Engineer: The target is the serine/threonine-protein kinase BtrW from Planctomycetota.

Target sequence: MMWSEQAPISLRIFSLPAQLPVVRAAVEKTCELLGFDDQTTGQVVLSVDEALTNIIKHAYKSACDRPIEIELSVLETEALPALRISLRDYGCWVDPSLIRSRDLHDIRPGGLGVHIMKNCMDSVDYRQADGGGTLLTMTKNLPVQAREA

Starting nanobody binder, numbered sequentially along the chain: QVQLVESGGGLVQAGDSLTLSCAASGRTSSVHIMGWFRQHPGKEREFVASIMKFFGVTYYADSVKGRFTISRDDVKNMVYLQMNSLKPEDTAVYYCAASLNPRLSSGPDAYDYWGQGTQVTVSS

The predicted pose of the binder on its target:
């Protein structure tokens, strides 16, 4: 049979802020190679920055020696293919019903960052990861230019 | 700078399968998307399928979804179109096309290089 499956790109970093620009560059280049325009690329990068900041500040309480695992892949569906970005931390999972924010207890500390991600991405999903920690999965539909009618 | 040569066309019966091949040569490292178009007699070229180099993302016209599969072999610089459950309306000249832009498109104007085409005829 012919070639049919894409290999994901995986990055493992520490929760060291000096390493975040490398993740940003990888995401930005990935968006470029998938045909996203500059505005959409900016939205995706902003969402990843917010997610990484949330992990460092809140899941790891600014510790700089904890692992963060990032996966970039494409989800192929019947509608449109989508860039899928997952971020895994190994912090303590907290039941979302027990989380508070400045205005109101919400699912995650730093609720403004989650709002930004949900405005920029097509989907944002948090879940408790097997083996501890949190798995964040975000998607953004790839651009497809249709022929004019 | 990029040359595309199609092969594998022919005469088949409705319900049959056929595999088209496209050999790419020249500056193939600059190519981001390969695709197949087809042209029915007296009509404009219409999009069939495309495949992106990065992640191997595929995109199909609604009329061929589930029946046709596009694939590529980067080592051999080949792109294939597996056509299953062929219908008489699939009768056309099939063209291989290449784009230097990474954005998926169903429009022929988005493609920079074209092959000469291969005839596929499906009799009822």
């Amino acid at each position: 049979m012919m070639w049919s499956e894409q290999a994901p790109i995986s990055l493992r970093i520490f929760s060291l802020p000096a390493q975040l620009p490398v993740v940003r560059a990888a995401v930005e280049k990935t968006c470029e190679l998938l045909g996203f325009d500059d505005q959409t690329t900016g939205q995706v990068v902003l969402s990843v920055d917010e997610a990484l900041t949330n992990i460092i500040k809140h899941a790891y309480k600014s510790a700089c020696d904890r692992p963060i695992e990032i996966e970039l892949s494409v989800l192929e569906t019947e509608a449109l293919p989508a860039l899928r970005i997952s971020l895994r931390d190994y912090g303590c999972w907290v039941d979302p019903s027990l989380i508070r924010s400045r205005d109101l207890h919400d699912i995650r500390p730093g609720g403004l960052g989650v709002h930004i991600m949900k405005n920029c991405m097509d989907s944002v999903d948090y879940r408790q990861a097997d083996g501890g920690g949190t798995l964040l999965t975000m998607t953004k539909n790839l651009p497809v230019q249709a022929r004019e009618a | 700078q990029v040359q595309l040569v199609e092969s594998g066309g022919g005469l088949v019966q409705a319900g049959d399968s056929l595999t088209l091949s496209c050999a790419a040569s020249g500056r193939t490292s600059s190519v981001h998307i390969m695709g197949w178009f087809r042209q029915h007699p007296g009509k404009e070229r219409e999009f069939v399928a495309s495949i992106m180099k990065f992640f191997g993302v595929t995109y199909y016209a609604d009329s061929v979804k589930g029946r046709f599969t596009i694939s590529r072999d980067d080592v051999k610089n080949m792109v294939y179109l597996q056509m299953n459950s062929l219908k008489p309306e699939d009768t056309a000249v099939y063209y291989c096309a290449a784009s230097l832009n990474p954005r998926l498109s169903s429009g022929p104007d988005a493609y920079d290089y074209w092959g000469q085409g291969t005839q596929v005829t499906v009799s009822s």

All structures and changes in binding here are computed, not measured.

Could p.Met52Leu, in the binder's CDR2, cost it some grip on the target?

Analyst: Yes, the predicted grip loosens sharply. Leucine still meets target Leu34, but the binder loses contacts with target Glu76, Pro143 and Val144. Methionine's flexibility may seat the loop better, so it stays.

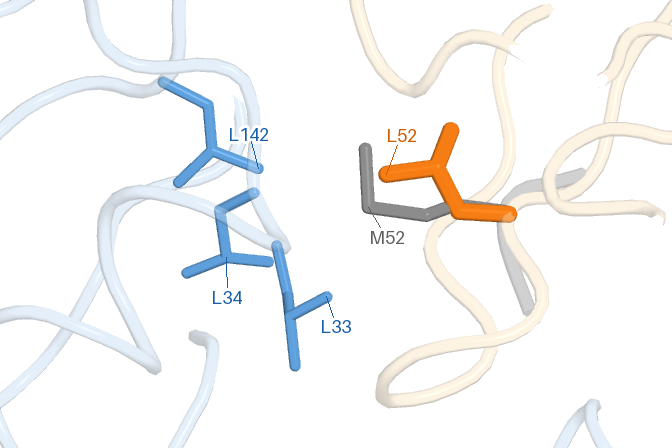
The p.Met52Leu site by target Leu33, Leu34 and Leu142, with the old side chain gray, the new orange and target residues blue. Throughout, dashed lines are the polar contacts of just the one model drawn; only those that persist from model to model count as bonds in the text.

Engineer: Would you expect p.Ser30Asp, in CDR1, to destabilise the complex?

Analyst: No, the complex is likely stabilised, and Asp30 enters the working design. Neither residue makes lasting contact with the target, so the contacts don't explain the gain.

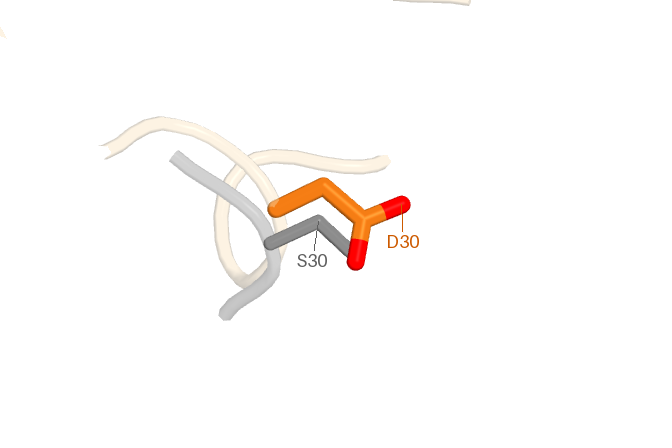
The p.Ser30Asp site, with no target residue near enough to draw.

Engineer: What consequence does p.Phe55Val in CDR2, with p.Pro102Met in CDR3, have for binding?

Analyst: Predicted binding becomes much weaker, and both are dropped. Phe55 lies against target Ile9, Leu72, Ser73 and Val74, and Pro102 against target Gly35. The variant cannot be placed reliably, and this step cannot separate the two substitutions.

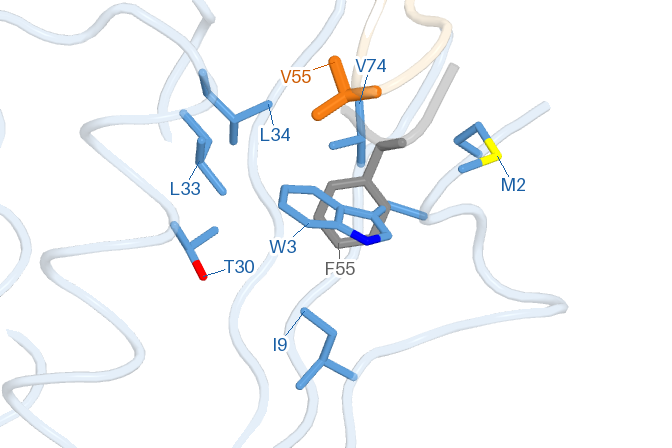
The p.Phe55Val site near target Ile9, Leu34 and Val74.

Engineer: Then p.Val57Ile in CDR2 with p.Leu104Phe in CDR3: keep or toss?

Analyst: Toss; predicted binding worsens greatly. Val57 nestles among target Val74, Pro81 and Leu142, while Leu104 touches target Val144 and hydrogen-bonds to Gln145, backbone to backbone. Either larger residue might crowd its site, but no trustworthy arrangement emerges to show it.

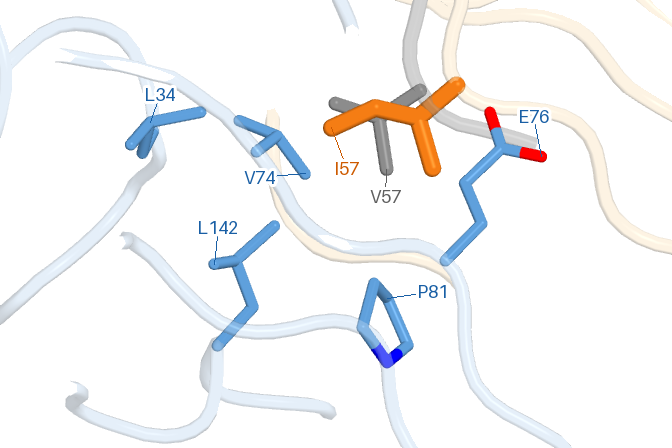
The p.Val57Ile site near target Val74, Pro81 and Leu142.

Engineer: Could p.Tyr59Arg, in CDR2, cost some grip?

Analyst: Yes, the modelled grip loosens severely, so tyrosine stays. It rests on target Val144, whereas arginine finds no stable partner. Binder Leu104 also loses that valine, and framework Lys65 its bond to the target's Glu78 backbone. A charge probably suits this nonpolar spot poorly.

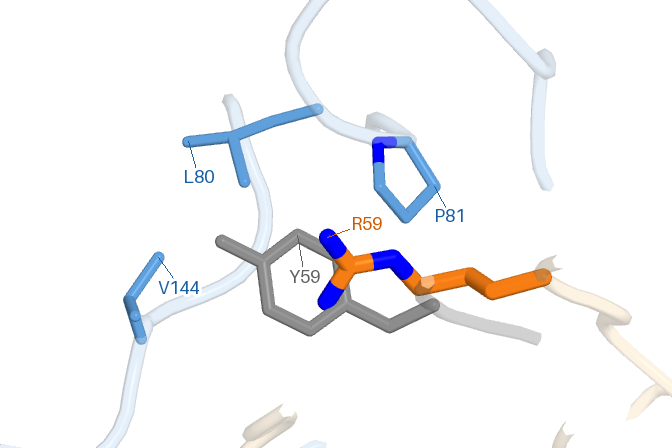
The p.Tyr59Arg site near target Leu80, Pro81 and Val144.

Engineer: Would you expect p.Thr58Ile in CDR2, with p.Ser105Asp in CDR3, to destabilise the complex?

Analyst: Yes, it is likely destabilised substantially, and neither is kept. Thr58's hydrogen bonding to target Glu76 goes, as does Ser105's to the target's Gln145 backbone. Asp105 only grazes target Arg147, and the binder shifts. Either loss could matter.

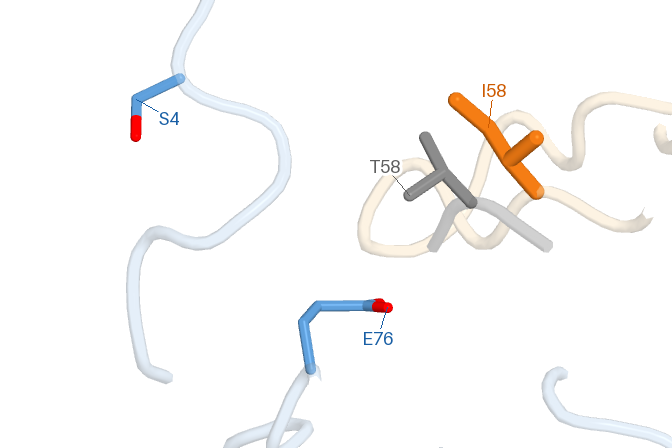
The p.Thr58Ile site near target Ser4 and Glu76.

Engineer: What does p.Ser106Tyr, in CDR3, do to binding?

Analyst: Predicted binding becomes weaker, so serine stays. Tyrosine lies along target Val144, Ala146 and Arg147, but Ser106's hydrogen bonds to the target backbone at Gln145 and Arg147 vanish, along with neighbouring Ser105's bond. The added bulk apparently cannot repay that loss.

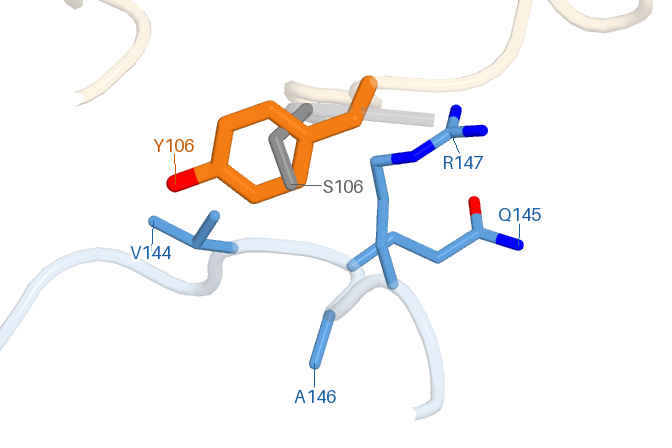
The p.Ser106Tyr site beside target Val144 through Arg147.

Engineer: And p.Met52Leu together with p.Thr58Lys: keep or toss?

Analyst: Toss; computed binding worsens. Leu52 retains target Leu34, but Lys58 fails to engage target Glu76 despite its opposite charge. Contacts with target Gly35, Leu72 and Val144 also go. Leu52 already fares badly alone, so lysine's share is unclear.

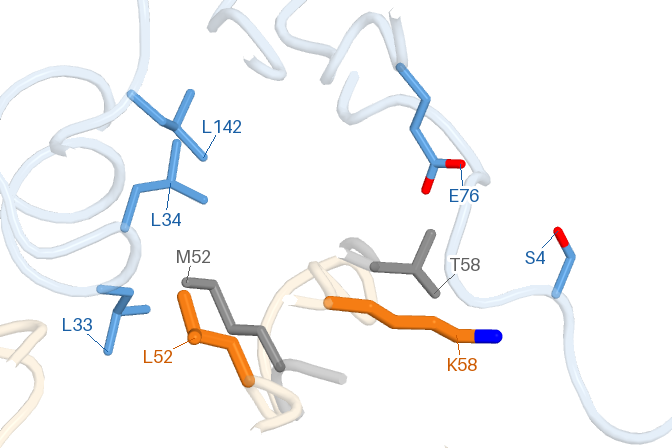
The p.Met52Leu and p.Thr58Lys sites near target Leu34 and Glu76.

Engineer: Could p.Ser105Ile cost some grip?

Analyst: Yes, the predicted grip loosens, and it is discarded. Isoleucine has no hydroxyl to bond with the target's Gln145 backbone. The binder repositions, gaining a salt bridge from its Arg103 to target Asp38 but losing contacts with target Gly35, Glu78 and Val144.

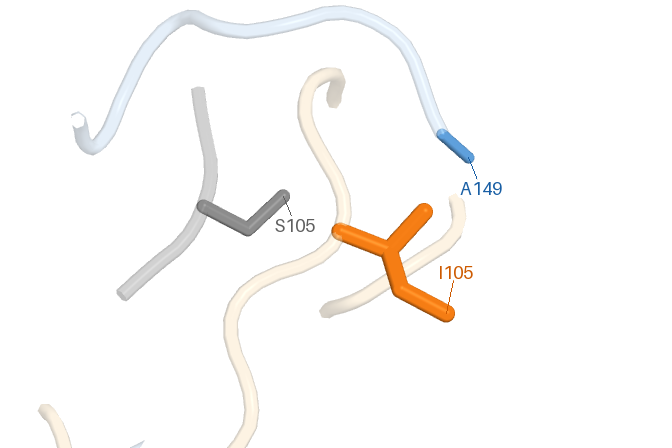
The p.Ser105Ile site near target Ala149, with the old binder overlaid on the new pose.

Engineer: Would you expect p.Phe55Thr to destabilise the complex?

Analyst: Yes, it is likely destabilised badly, with no dependable binding position, so phenylalanine stays. With valine faring similarly in the earlier pair, I infer that the patch around target Ile9, Leu72 and Val74 needs a large nonpolar side chain.

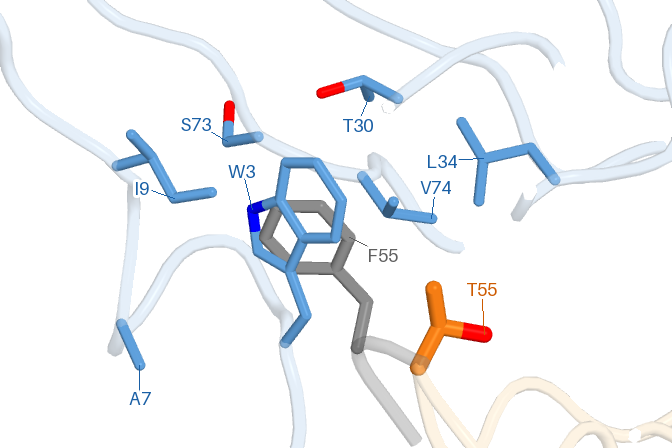
The p.Phe55Thr site near target Ile9, Ser73 and Val74.

Engineer: What consequence does p.Gly107Leu, in CDR3, have?

Analyst: Predicted binding becomes stronger, and Leu107 joins the working design. Glycine merely brushes target Gln145 and Arg147; leucine settles against both and Ala146. It plausibly fills vacant space, covering the nonpolar parts of those residues.

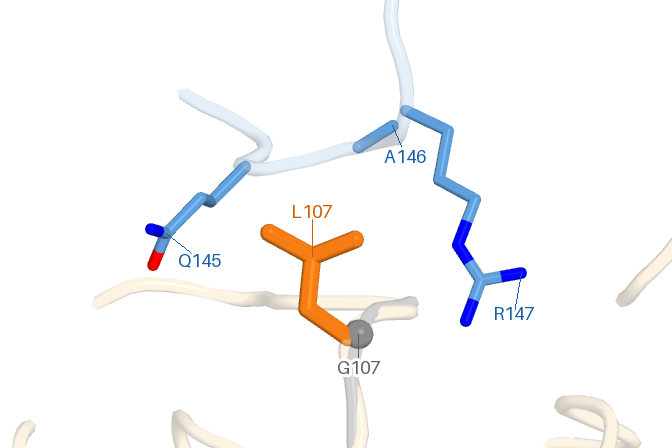
The p.Gly107Leu site beside target Gln145, Ala146 and Arg147.

Engineer: Now p.Pro102Phe: keep or toss?

Analyst: Either; predicted binding is essentially unaffected, and proline stays. Phenylalanine keeps the contact with target Leu33 and gives up Gly35, so its ring seems to add little.

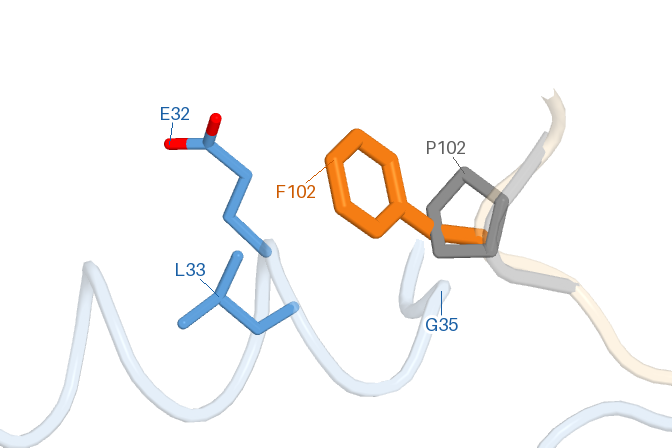
The p.Pro102Phe site near target Glu32, Leu33 and Gly35.

Engineer: Could p.Gly56Asp, in CDR2, cost some grip?

Analyst: Yes, the modelled grip loosens, so glycine stays. Its backbone hydrogen-bonds to target Gln6, whereas aspartate only skims Gln6 and Glu76. The loop may need glycine's flexibility, or the target's glutamate may repel the new charge.

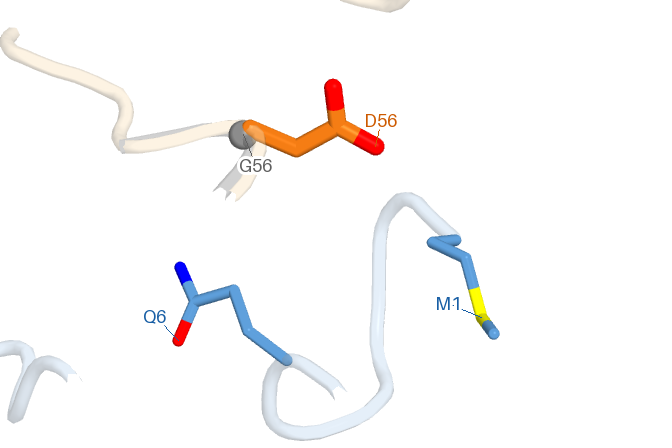
The p.Gly56Asp site near target Met1 and Gln6.

Engineer: Would you expect p.Phe55Trp to destabilise the complex?

Analyst: No, stability likely stays about the same, and Phe55 remains. Tryptophan covers much the same target patch, losing Pro8 but reaching Thr30 and Leu34 and hydrogen-bonding to the Ala7 backbone. Either large aromatic appears sufficient.

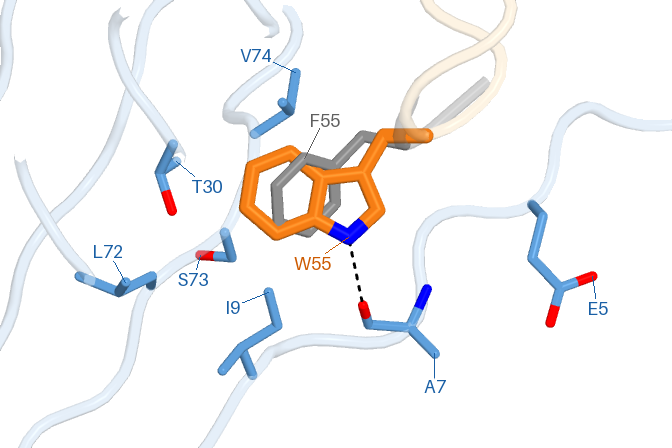
The p.Phe55Trp site near target Ala7, Ile9, Thr30 and Val74.

Engineer: What does p.Ser105Val do to binding?

Analyst: Predicted binding becomes far weaker, so serine stays. Valine hardly reaches target Gln145, and binder Thr58 loses its bonding to target Glu76. Aspartate, isoleucine and valine all forfeit the bond to the Gln145 backbone, which suggests serine's small hydroxyl-bearing side chain matters.

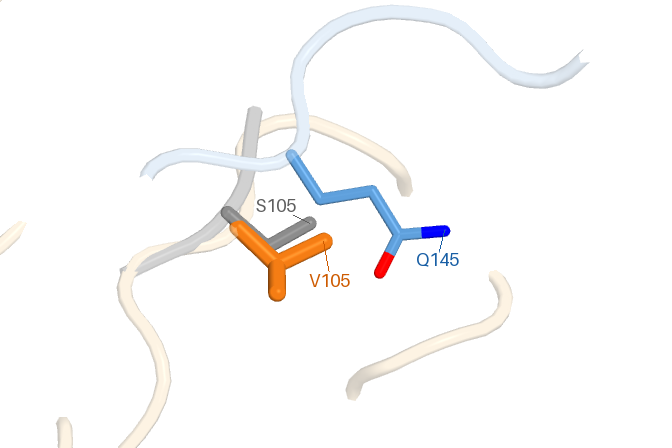
The p.Ser105Val site beside target Gln145.

Engineer: And p.Thr58Arg with p.Ser106Thr: keep or toss?

Analyst: Keep; predicted binding improves, and both enter the working design. Arg58 retains the backbone bond to target Glu76 and lies against it, while Thr106 preserves the backbone pairing with target Gln145. Binder Tyr59 gains target Leu80 and Pro81, and Leu104 takes over target Leu142 from Val57. Neither substitution can be credited alone.

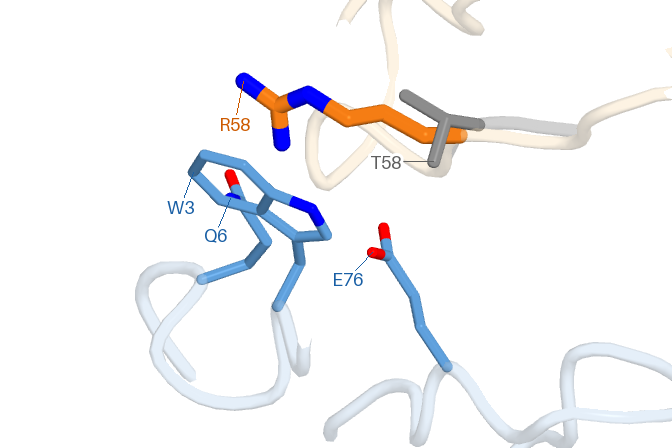
The p.Thr58Arg site near target Trp3, Gln6 and Glu76.

Engineer: Could p.Pro102His cost some grip?

Analyst: No, the predicted grip stays about as before, and proline remains. Like phenylalanine, histidine holds target Leu33 but not Gly35, while target Leu142 passes back to binder Val57. This position seems tolerant.

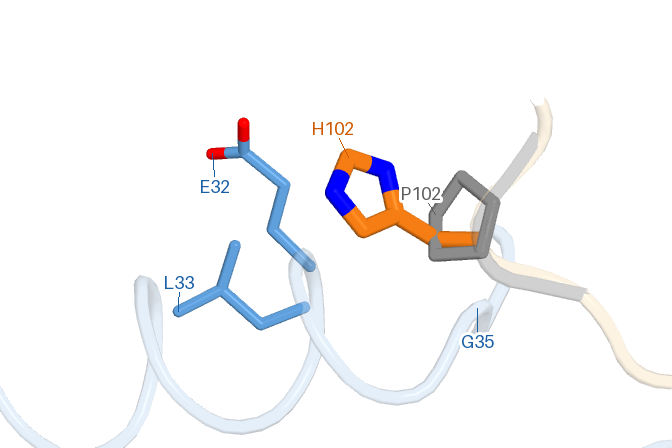
The p.Pro102His site near target Glu32, Leu33 and Gly35.

Engineer: Would you expect p.Tyr59Ile with p.Pro102His to destabilise the complex?

Analyst: No, stability likely stays much the same, and neither is adopted. His102 behaves as it does alone. Ile59 keeps target Pro81 but loses Leu80 and Val144. Set beside arginine's result, this suggests nonpolar character matters more at binder position 59 than the ring does.

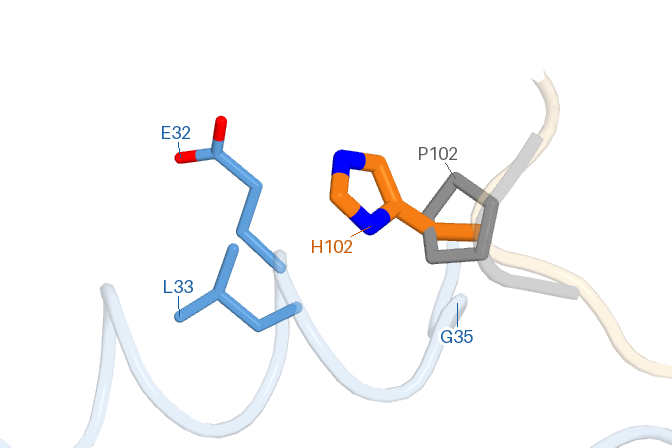
The p.Pro102His site in the paired variant, near target Glu32, Leu33 and Gly35.

Engineer: Which design comes out best overall?

Analyst: The one carrying p.Ser30Asp, p.Thr58Arg, p.Ser106Thr and p.Gly107Leu. It is predicted to bind far better than the start, with a confidently modelled interface.

Final sequence: QVQLVESGGGLVQAGDSLTLSCAASGRTSDVHIMGWFRQHPGKEREFVASIMKFFGVRYYADSVKGRFTISRDDVKNMVYLQMNSLKPEDTAVYYCAASLNPRLSTLPDAYDYWGQGTQVTVSS

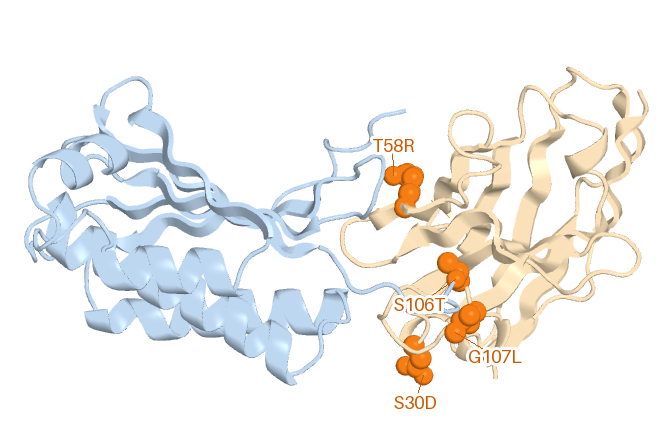
The whole final complex, with the target pale blue, the binder pale orange and side chains that differ from the start as orange spheres.

Engineer: What does this target want from a binder?

Analyst: The predictions favor a nonpolar CDR2 face: a large aromatic at 55 against target Ile9, Leu72 and Val74, with Met52 and Phe54 at target Leu34, and nonpolar residues at 57 and 59 by target Pro81. Gly56 is best retained. Arg58, favored in combination with Thr106, keeps a backbone bond to target Glu76.

In CDR3, they favor hydrogen bonds to the target's Gln145 backbone from Leu104, Ser105 and a small residue at 106, followed by leucine at 107. Position 102 is permissive, and Asp30 in CDR1 helps for reasons the contacts leave open.

They disfavor leucine at 52, small residues at 55, aspartate at 56, arginine at 59, enlarging 57 and 104 together, every tested replacement of Ser105, and tyrosine at 106.